# Swapping side chains in a rubrerythrin minibinder

The target is rubrerythrin from Thermodesulfobacteriota.

Target sequence: MDSREIFLEAIHYEKKVRDLYFSAVEKVDDKRGKALFQTLGDDEQSHIDFLEYSLEVLQSEGVIDVTKLNTPIPAREKIEEQIQTMSAEIPEKMLGDVKRLLDAALKLEIETSNYYKKASENAEGRIKEVLEKFLEIENRHIDIVQIELDHAQKSGHWFNFMEISMEVE

Starting binder sequence: MLEEIERDYEFLKRKFDRLVERYQRKIERLRKNGDPGALEFFKELYGGMLRSQRGELDIFKEVIERAKRRERRAR

Predicted complex (target, then binder):
């Protein structure tokens, strides 16, 4: 697969995950859930934007600046330090839908991560560097989604890291 | 086309500027009244968001500049 085909396929995966998250924003009748899924969806959109930038650069110069690819999602260790203090109840009537959405998201994130892993193993140089950075970021997405799914299943709560910024209690 | 990309850039720039303001206010409140662990967590969270949006702004700017160069050469 050439570099262009690699990035076009990546965009395909990213769009599927983005669309799931933006759909989830509309389906979840809880502001904390909307904030979580909006944050994740926005991050997937930023991945699509970076991939499109990468295609533009390859067309003309072939030097992609990987330092412009970042994620707002905290590292797993930081999440685990704060999970009990940022816990918030999921409304009972939404809990089933929330679990289903998180489970679907986890499956798509794993598929996306597997794509980047396989693509990076077959790539070299700057292209490999870009793909490995995406893999690192998608693994953070897997971590936060897995943590949220476990928290919803075990206690019926969100890890409410985005909502706490509005009114700290 | 180029106008659409420039509108997207301006929208994202406004979003980034609002984020900077929220970050400054949040961190100030946490310094006065917050748990030190919460302060460190939110500095890292907002720092990550700012870095991510700055990176996105920078790639939009580069895409715009490359598109402008192509339009000039095509004339």
């Amino acid at each position: 697969m050439d570099s262009r085909e690699i990035f076009l396929e990546a965009i395909h995966y990213e769009k599927k995950v983005r669309d799931l998250y933006f759909s989830a924003v509309e389906k979840v009748d809880d502001k904390r859930g909307k904030a979580l899924f909006q944050t994740l969806g926005d991050d997937e959109q930023s991945h699509i934007d970076f991939l499109e930038y990468s295609l533009e650069v390859l067309q003309s110069e072939g030097v992609i600046d990987v330092t412009k690819l970042n994620t707002p999602i905290p590292a797993r260790e930081k999440i685990e330090e704060q999970i009990q203090t940022m816990s918030a109840e999921i409304p009972e009537k939404m809990l089933g839908d929330v679990k289903r959405l998180l489970d679907a998201a986890l499956k798509l994130e794993i598929e996306t991560s597997n794509y980047y892993k396989k693509a990076s193993e077959n790539a070299e140089g700057r292209i490999k560097e870009v793909l490995e950075k995406f893999l690192e970021i998608e693994n953070r997405h897997i971590d936060i989604v897995q943590i949220e799914l476990d928290h919803a299943q075990k206690s019926g709560h969100w890890f409410n890291f985005m909502e706490i910024s509005m009114e700290v209690e | 086309m180029l106008e659409e990309i420039e509108r997207d850039y301006e929208f994202l720039k406004r979003k980034f500027d609002r984020l900077v303001e929220r970050y400054q206010r949040k961190i100030e409140r946490l310094r006065k009244n917050g748990d030190p662990g919460a302060l460190e967590f939110f500095k890292e969270l907002y720092g990550g968001m700012l870095r991510s949006q700055r990176g996105e702004l920078d790639i939009f700017k580069e895409v715009i500049e490359r598109a402008k160069r192509r339009e000039r050469r095509a004339r």

Every structure and outcome here is a prediction from a modelled interface, not a measurement.

## 1. Leu45Glu and Val63Tyr

Q: Binder Leu45 rests against target Pro74, Phe161 and Met162, and binder Val63 against target Tyr53. What do Leu45Glu and Val63Tyr do?

A: The variant scores far below the starting design, which remains the parent sequence, the best so far. The binder changes pose, and neither new residue keeps a steady contact. A carboxylate probably suits this nonpolar patch poorly, though the bulkier tyrosine may share the blame.

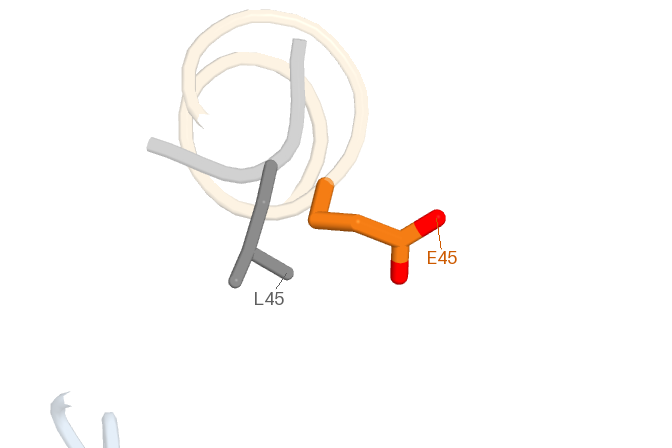
Leu45Glu, parent overlaid on the variant's pose, with the old side chain gray and the new orange; target residues, blue elsewhere, are too distant to draw. Throughout, dashed lines are the polar contacts of just the one model drawn; the text counts only contacts that most of the models share.

## 2. Arg51Thr and Arg69Lys

Q: Binder Arg51 touches target Asn70, while binder Arg69 has no steady partner. How do Arg51Thr and Arg69Lys fare?

A: They score about level with the parent sequence and are not kept. Thr51 still meets target Asn70, suggesting that this contact needs no long, charged side chain.

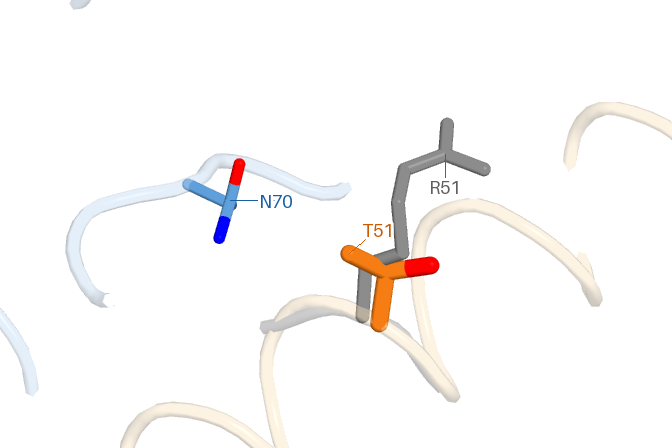
Arg51Thr beside target Asn70.

## 3. Leu45Arg and Phe60Arg

Q: Binder Leu45 lies on the target's nonpolar Phe161 patch, and binder Phe60 against target Asp49. What follows from Leu45Arg and Phe60Arg?

A: The result is roughly a tie, so the parent sequence stays. Arg45 still reaches target Phe161, perhaps because its long hydrocarbon stem partly replaces leucine. Binder Arg60 forms a salt bridge with target Asp49, which may offset contacts lost elsewhere.

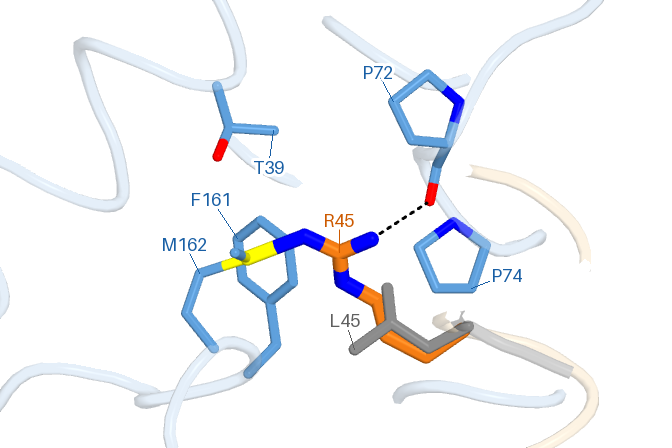
Leu45Arg among target Pro72, Pro74, Phe161 and Met162.

## 4. Ser52Gln and Phe60Ala

Q: Binder Ser52 hydrogen-bonds to the backbone of target Asn70, and binder Phe60 touches target Asp49. What happens with Ser52Gln and Phe60Ala?

A: This pair heavily underperforms the parent sequence in silico and is dropped. No reliable pose emerges, so contacts cannot explain the result or single out either swap.

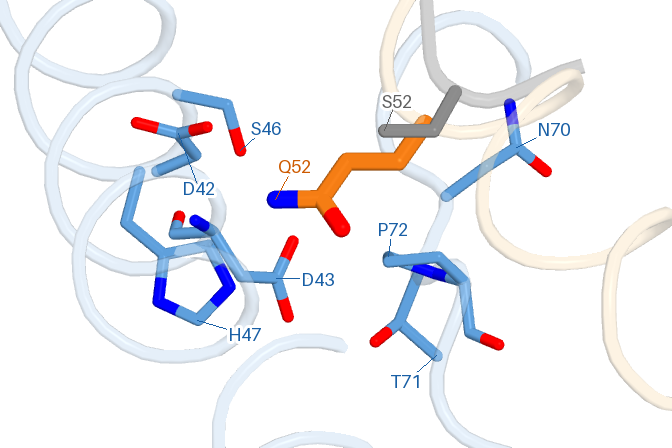
Ser52Gln overlaid on the parent's pose, near target Asp43, Ser46 and Asn70.

## 5. Leu45His and Arg51Glu

Q: Leu45His alters the binder's contact with target Pro74, Phe161 and Met162, and Arg51Glu its contact with target Asn70. Where does the variant land?

A: It scores far below the parent sequence, which stands. His45 only grazes target Ile164, binder Glu51 has no steady partner, and binder Phe41 and Phe42 lose some packing. A polar ring may cover the patch poorly, but the charge reversal could also matter.

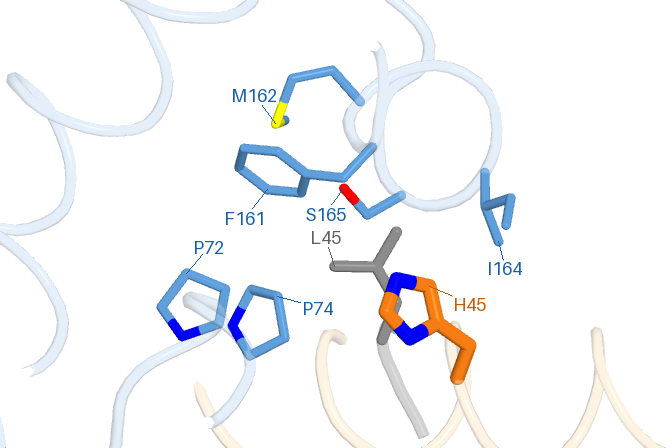
Leu45His with target Pro74, Phe161, Met162 and Ile164.

## 6. Ala38Asp and Arg70Asp

Q: Binder Ala38 brushes target Gln82, and binder Arg70 makes a salt bridge with target Glu56. What comes of Ala38Asp and Arg70Asp?

A: The variant underperforms the parent sequence in silico and is set aside. Asp38 barely reaches target Gln82 and Thr85, and the bridge disappears. Placing an acid near target Glu56 plausibly contributes.

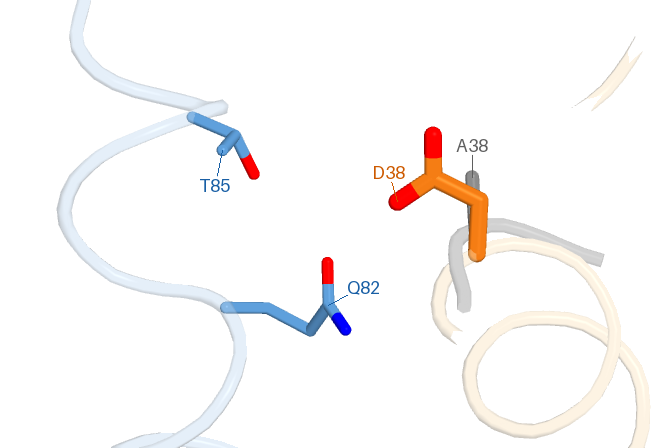
Ala38Asp near target Gln82 and Thr85.

## 7. Lys26Val and Glu56Arg

Q: Binder Lys26, on the first helix, has no steady contact, while binder Glu56, on the second, sits against target Ser46 and Asp49. What do Lys26Val and Glu56Arg bring?

A: Together they score above the parent sequence, and both are carried forward. Arg56 replaces a close pairing of negative charges with a salt bridge to target Asp49. Binder Val26 adds nonpolar packing against target Ile164 and Val168. Either change, or both, could account for the gain.

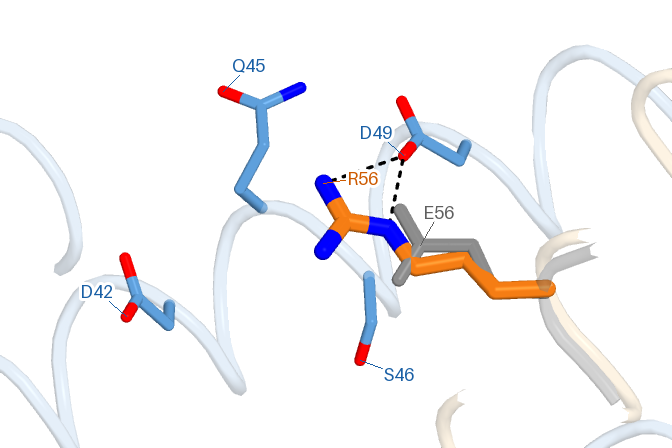
Glu56Arg with target Asp42, Gln45, Ser46 and Asp49.

## 8. Leu45Ala and Gly55His

Q: Binder Leu45 now contacts target Pro74 and Phe161, and binder Gly55 skims target Lys68. How do Leu45Ala and Gly55His compare?

A: They score below the parent sequence and are discarded. His55 hydrogen-bonds to target Asn70 and the Thr67 backbone, but binder Ala45 scarcely reaches target Pro72 and Pro74. Alanine is probably too short, although histidine's own effect is not isolated.

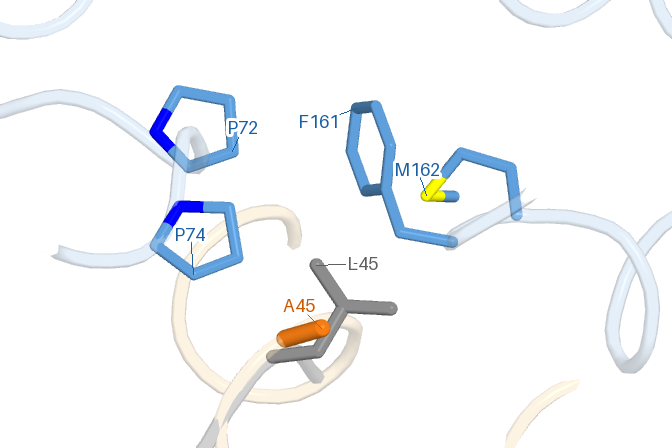
Leu45Ala facing target Pro72, Pro74, Phe161 and Met162.

## 9. Phe41Ile and Tyr46Ile

Q: Binder Phe41 nestles among target Pro74, Lys78, Gln82, Met86 and Phe161, while binder Tyr46 grazes target Ser165. What is the effect of Phe41Ile and Tyr46Ile?

A: In silico, the variant underperforms the parent sequence, which is retained. Ile46 meets target Ser165 and Val168, but binder Ile41 gives up target Pro74, Lys78 and Phe161 while picking up Ile164. A smaller, branched side chain seems unable to span what the ring covers.

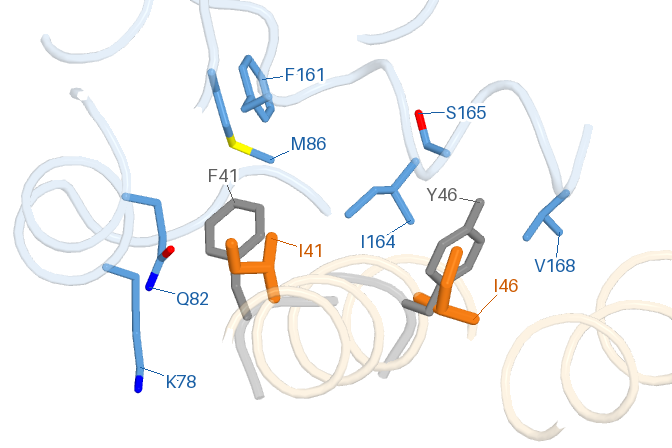
Phe41Ile and Tyr46Ile with target Gln82, Met86, Ile164, Ser165 and Val168.

## 10. Phe42Met and Met49Phe

Q: Binder Phe42 leans on target Met86 and Ile164, and binder Met49 on target Pro72 and Met162. What results from Phe42Met and Met49Phe?

A: The variant scores about the same as the parent sequence and is not adopted. Both positions keep their partners, and Phe49 also reaches target Thr39. These sites appear to accept other sizeable nonpolar side chains.

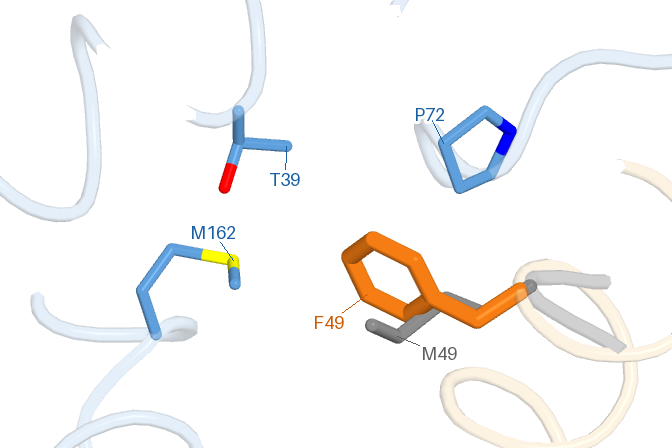
Met49Phe beside target Thr39, Pro72 and Met162.

## 11. Glu44Gln and Asp58Ala

Q: Binder Glu44 and Asp58 form salt bridges with target Lys78 and Lys68, respectively. How does a variant with Glu44Gln and Asp58Ala score?

A: It comes out roughly even, leaving the parent sequence in place. Both bridges vanish, though Ala58 still touches target Lys68. Such charge pairs may add little because water competes for them.

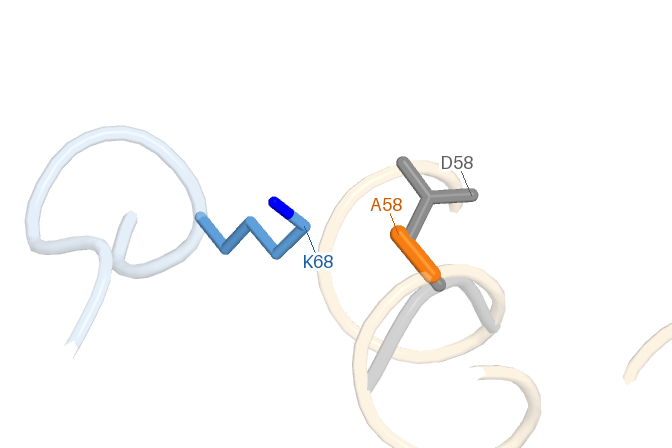
Asp58Ala next to target Lys68.

## 12. Phe42Tyr and Arg56Trp

Q: Binder Phe42 contacts target Met86 and Ile164, and binder Arg56 touches target Ser46 and pairs with Asp49. What do Phe42Tyr and Arg56Trp produce?

A: The variant scores far below the parent sequence and is dropped. Tyr42 adds hydrogen bonds to the target backbone at Phe161 and Ile164. Binder Trp56 lies against target Asp49, Phe50 and Tyr53 without a salt bridge. Covering an acid with a bulky, uncharged ring may be costly, as may burying the tyrosine hydroxyl.

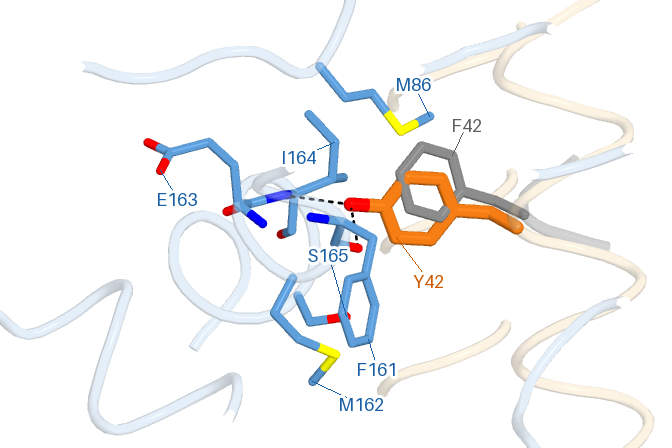
Phe42Tyr with target Met86, Phe161 and Ile164.

## 13. Phe41Asp and Phe60Arg

Q: Binder Phe41 occupies the target site between Pro74, Met86 and Phe161, and binder Phe60 touches target Asp49. What about Phe41Asp with Phe60Arg?

A: These swaps underperform in silico, so the parent sequence holds. Asp41 forms a salt bridge with target Lys78 and a hydrogen bond with Gln82, while binder Arg60 pairs with target Asp49. Lost ring packing is the likelier cause, since variant 3 tolerates Phe60Arg alongside a different swap.

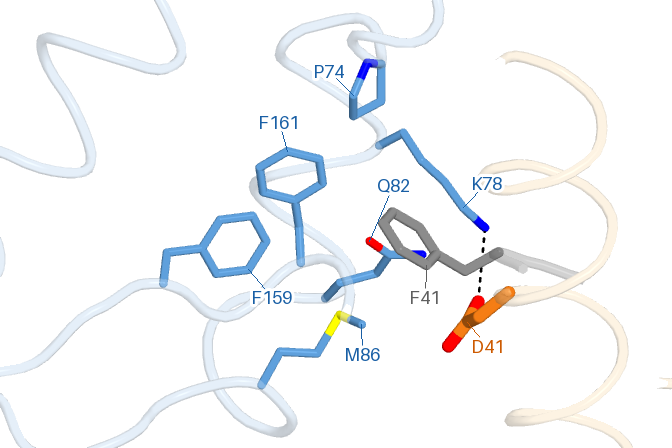
Phe41Asp among target Pro74, Lys78, Gln82, Met86 and Phe161.

## 14. Glu44Asp and Phe60Val

Q: Binder Glu44 pairs with target Lys78, and binder Phe60 rests on target Asp49. Where do Glu44Asp and Phe60Val leave the design?

A: It scores on a par with the parent sequence, which stays. Asp44 hardly touches target Lys78 and binder Val60 loses steady contact, while binder Lys15 regains a salt bridge to target Asp42. Neither lost contact seems essential.

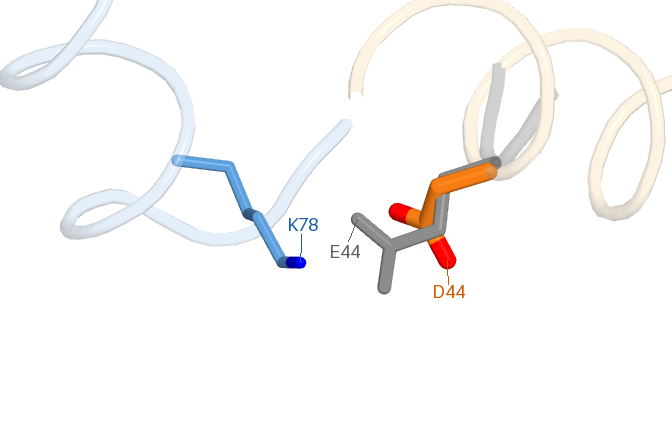
Glu44Asp near target Lys78.

## 15. Arg18Leu and Phe41Asn

Q: Binder Arg18 has no steady partner, and binder Phe41 spans the target surface from Pro74 to Met86 and Phe161. How do Arg18Leu and Phe41Asn perform?

A: Scoring below the parent sequence, they are left behind. Leu18 makes no steady contact either. Binder Asn41 hydrogen-bonds to target Lys78 and Gln82, but the ring's packing is gone, and binder Val26 and Phe42 lose contacts too. Polar bonds again appear a poor substitute for phenylalanine here.

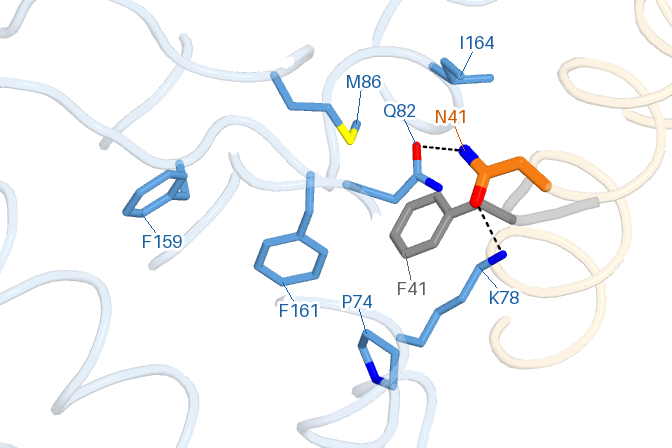
Phe41Asn with target Pro74, Lys78, Gln82, Met86 and Phe161.

## 16. Met49Asn and Ser52Glu

Q: Binder Met49 lies against target Pro72 and Met162, and binder Ser52 bonds to the target's Asn70 backbone. What follows from Met49Asn and Ser52Glu?

A: The variant underperforms the parent sequence by a wide margin in silico and is rejected. With no dependable pose, reasons are tentative: asparagine may forfeit nonpolar packing, and glutamate may be repelled by nearby target Asp43.

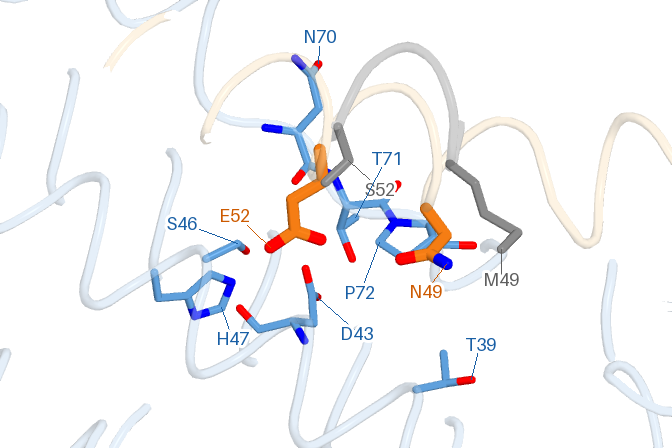
Met49Asn and Ser52Glu overlaid on the parent's pose, near target Asp43, Asn70 and Pro72.

## 17. Asp8Tyr and Arg22Gln

Q: On the binder's first helix, Asp8 lacks a steady contact, while Arg22 touches target Val168 and forms a salt bridge with Glu169. What do Asp8Tyr and Arg22Gln do?

A: The variant outperforms the parent sequence in silico and takes its place. Tyr8 rests against target Asp49 and hydrogen-bonds to it, and binder Gln22 meets target Ser165. Binder Lys15, Arg25 and Phe41 gain contacts with target Asp42, Val168 and Phe159, respectively. Trading an acid for a hydrogen-bond donor plausibly suits this acidic target helix, but neither swap is tested alone.

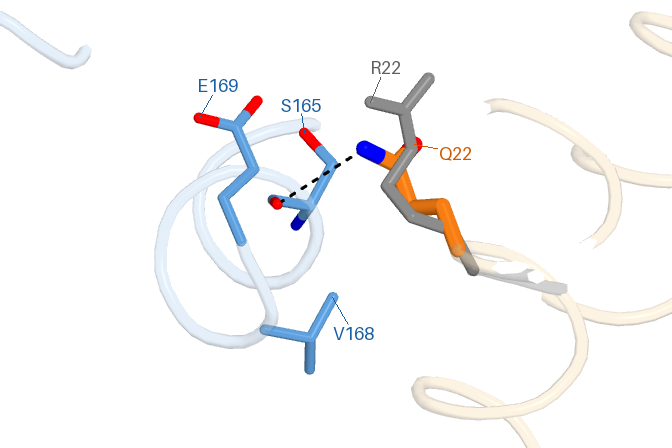
Arg22Gln with target Ser165, Val168 and Glu169.

## 18. Ala38Lys and Ser52Gln

Q: Binder Ala38 lightly touches target Gln82 and Met86, and binder Ser52 bonds to the backbone of target Asn70. How do Ala38Lys and Ser52Gln fare?

A: They score about level with the parent sequence and are not kept. Lys38 reaches target Thr85. Binder Gln52 retains the backbone bond and adds hydrogen bonds to target Asp43 and Ser46, without evident benefit. Glutamine can apparently fit here, so variant 4 may reflect Phe60Ala, the combination or its different parent.

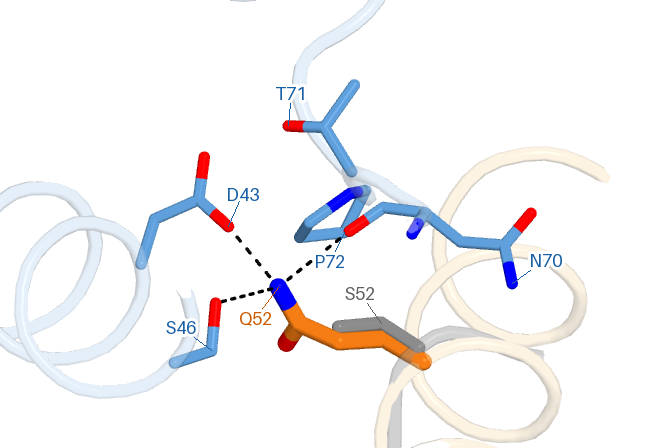
Ser52Gln among target Asp43, Ser46, Asn70 and Pro72.

## The resulting design and what the target wants

Variant 17 is the best overall. It scores above the starting design and carries Asp8Tyr, Arg22Gln, Lys26Val and Glu56Arg.

Final binder sequence: MLEEIERYYEFLKRKFDRLVEQYQRVIERLRKNGDPGALEFFKELYGGMLRSQRGRLDIFKEVIERAKRRERRAR

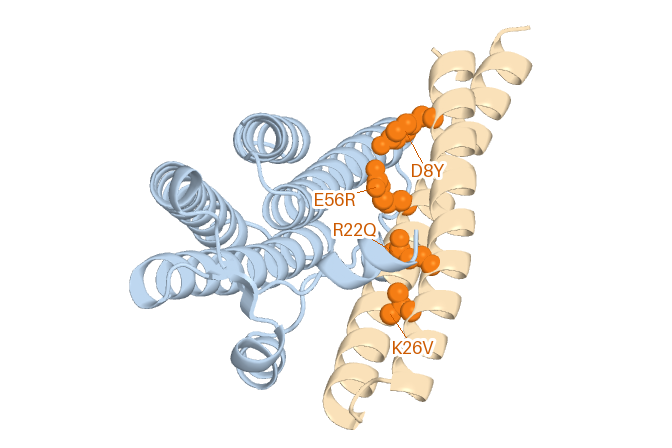
The final complex, target pale blue and binder pale orange, with side chains that differ from the start as orange spheres.

The predictions favor a nonpolar core on the binder's second helix, facing target Pro72, Pro74, Met86, Phe161 and Ile164. Because swaps come in pairs, each positional preference is an inference. In the binder, position 41 does best with phenylalanine, and 45 with leucine or another side chain long enough to pack against target Phe161. Binder positions 42 and 49 accept phenylalanine or methionine.

Around target Asp49, the predictions favor positive charge and hydrogen-bond donors, supplied by binder Arg56 and Tyr8. Nonpolar binder Val26 suits target Ile164 and Val168, and a neutral polar residue at binder position 52 suits the target's Asn70 backbone. Binder Ile59, never swapped, and Val63 cover target Tyr53, while binder Arg70 pairs with target Glu56. Binder positions 44, 51, 58 and 60 allow some latitude.

The modelled outcomes argue against shrinking binder position 41 or 45, putting short polar side chains in the core, adding acids near target acids, and combining Phe42Tyr with Arg56Trp. Extra hydrogen bonds and salt bridges do not by themselves improve predicted binding, particularly when they come at the expense of nonpolar packing.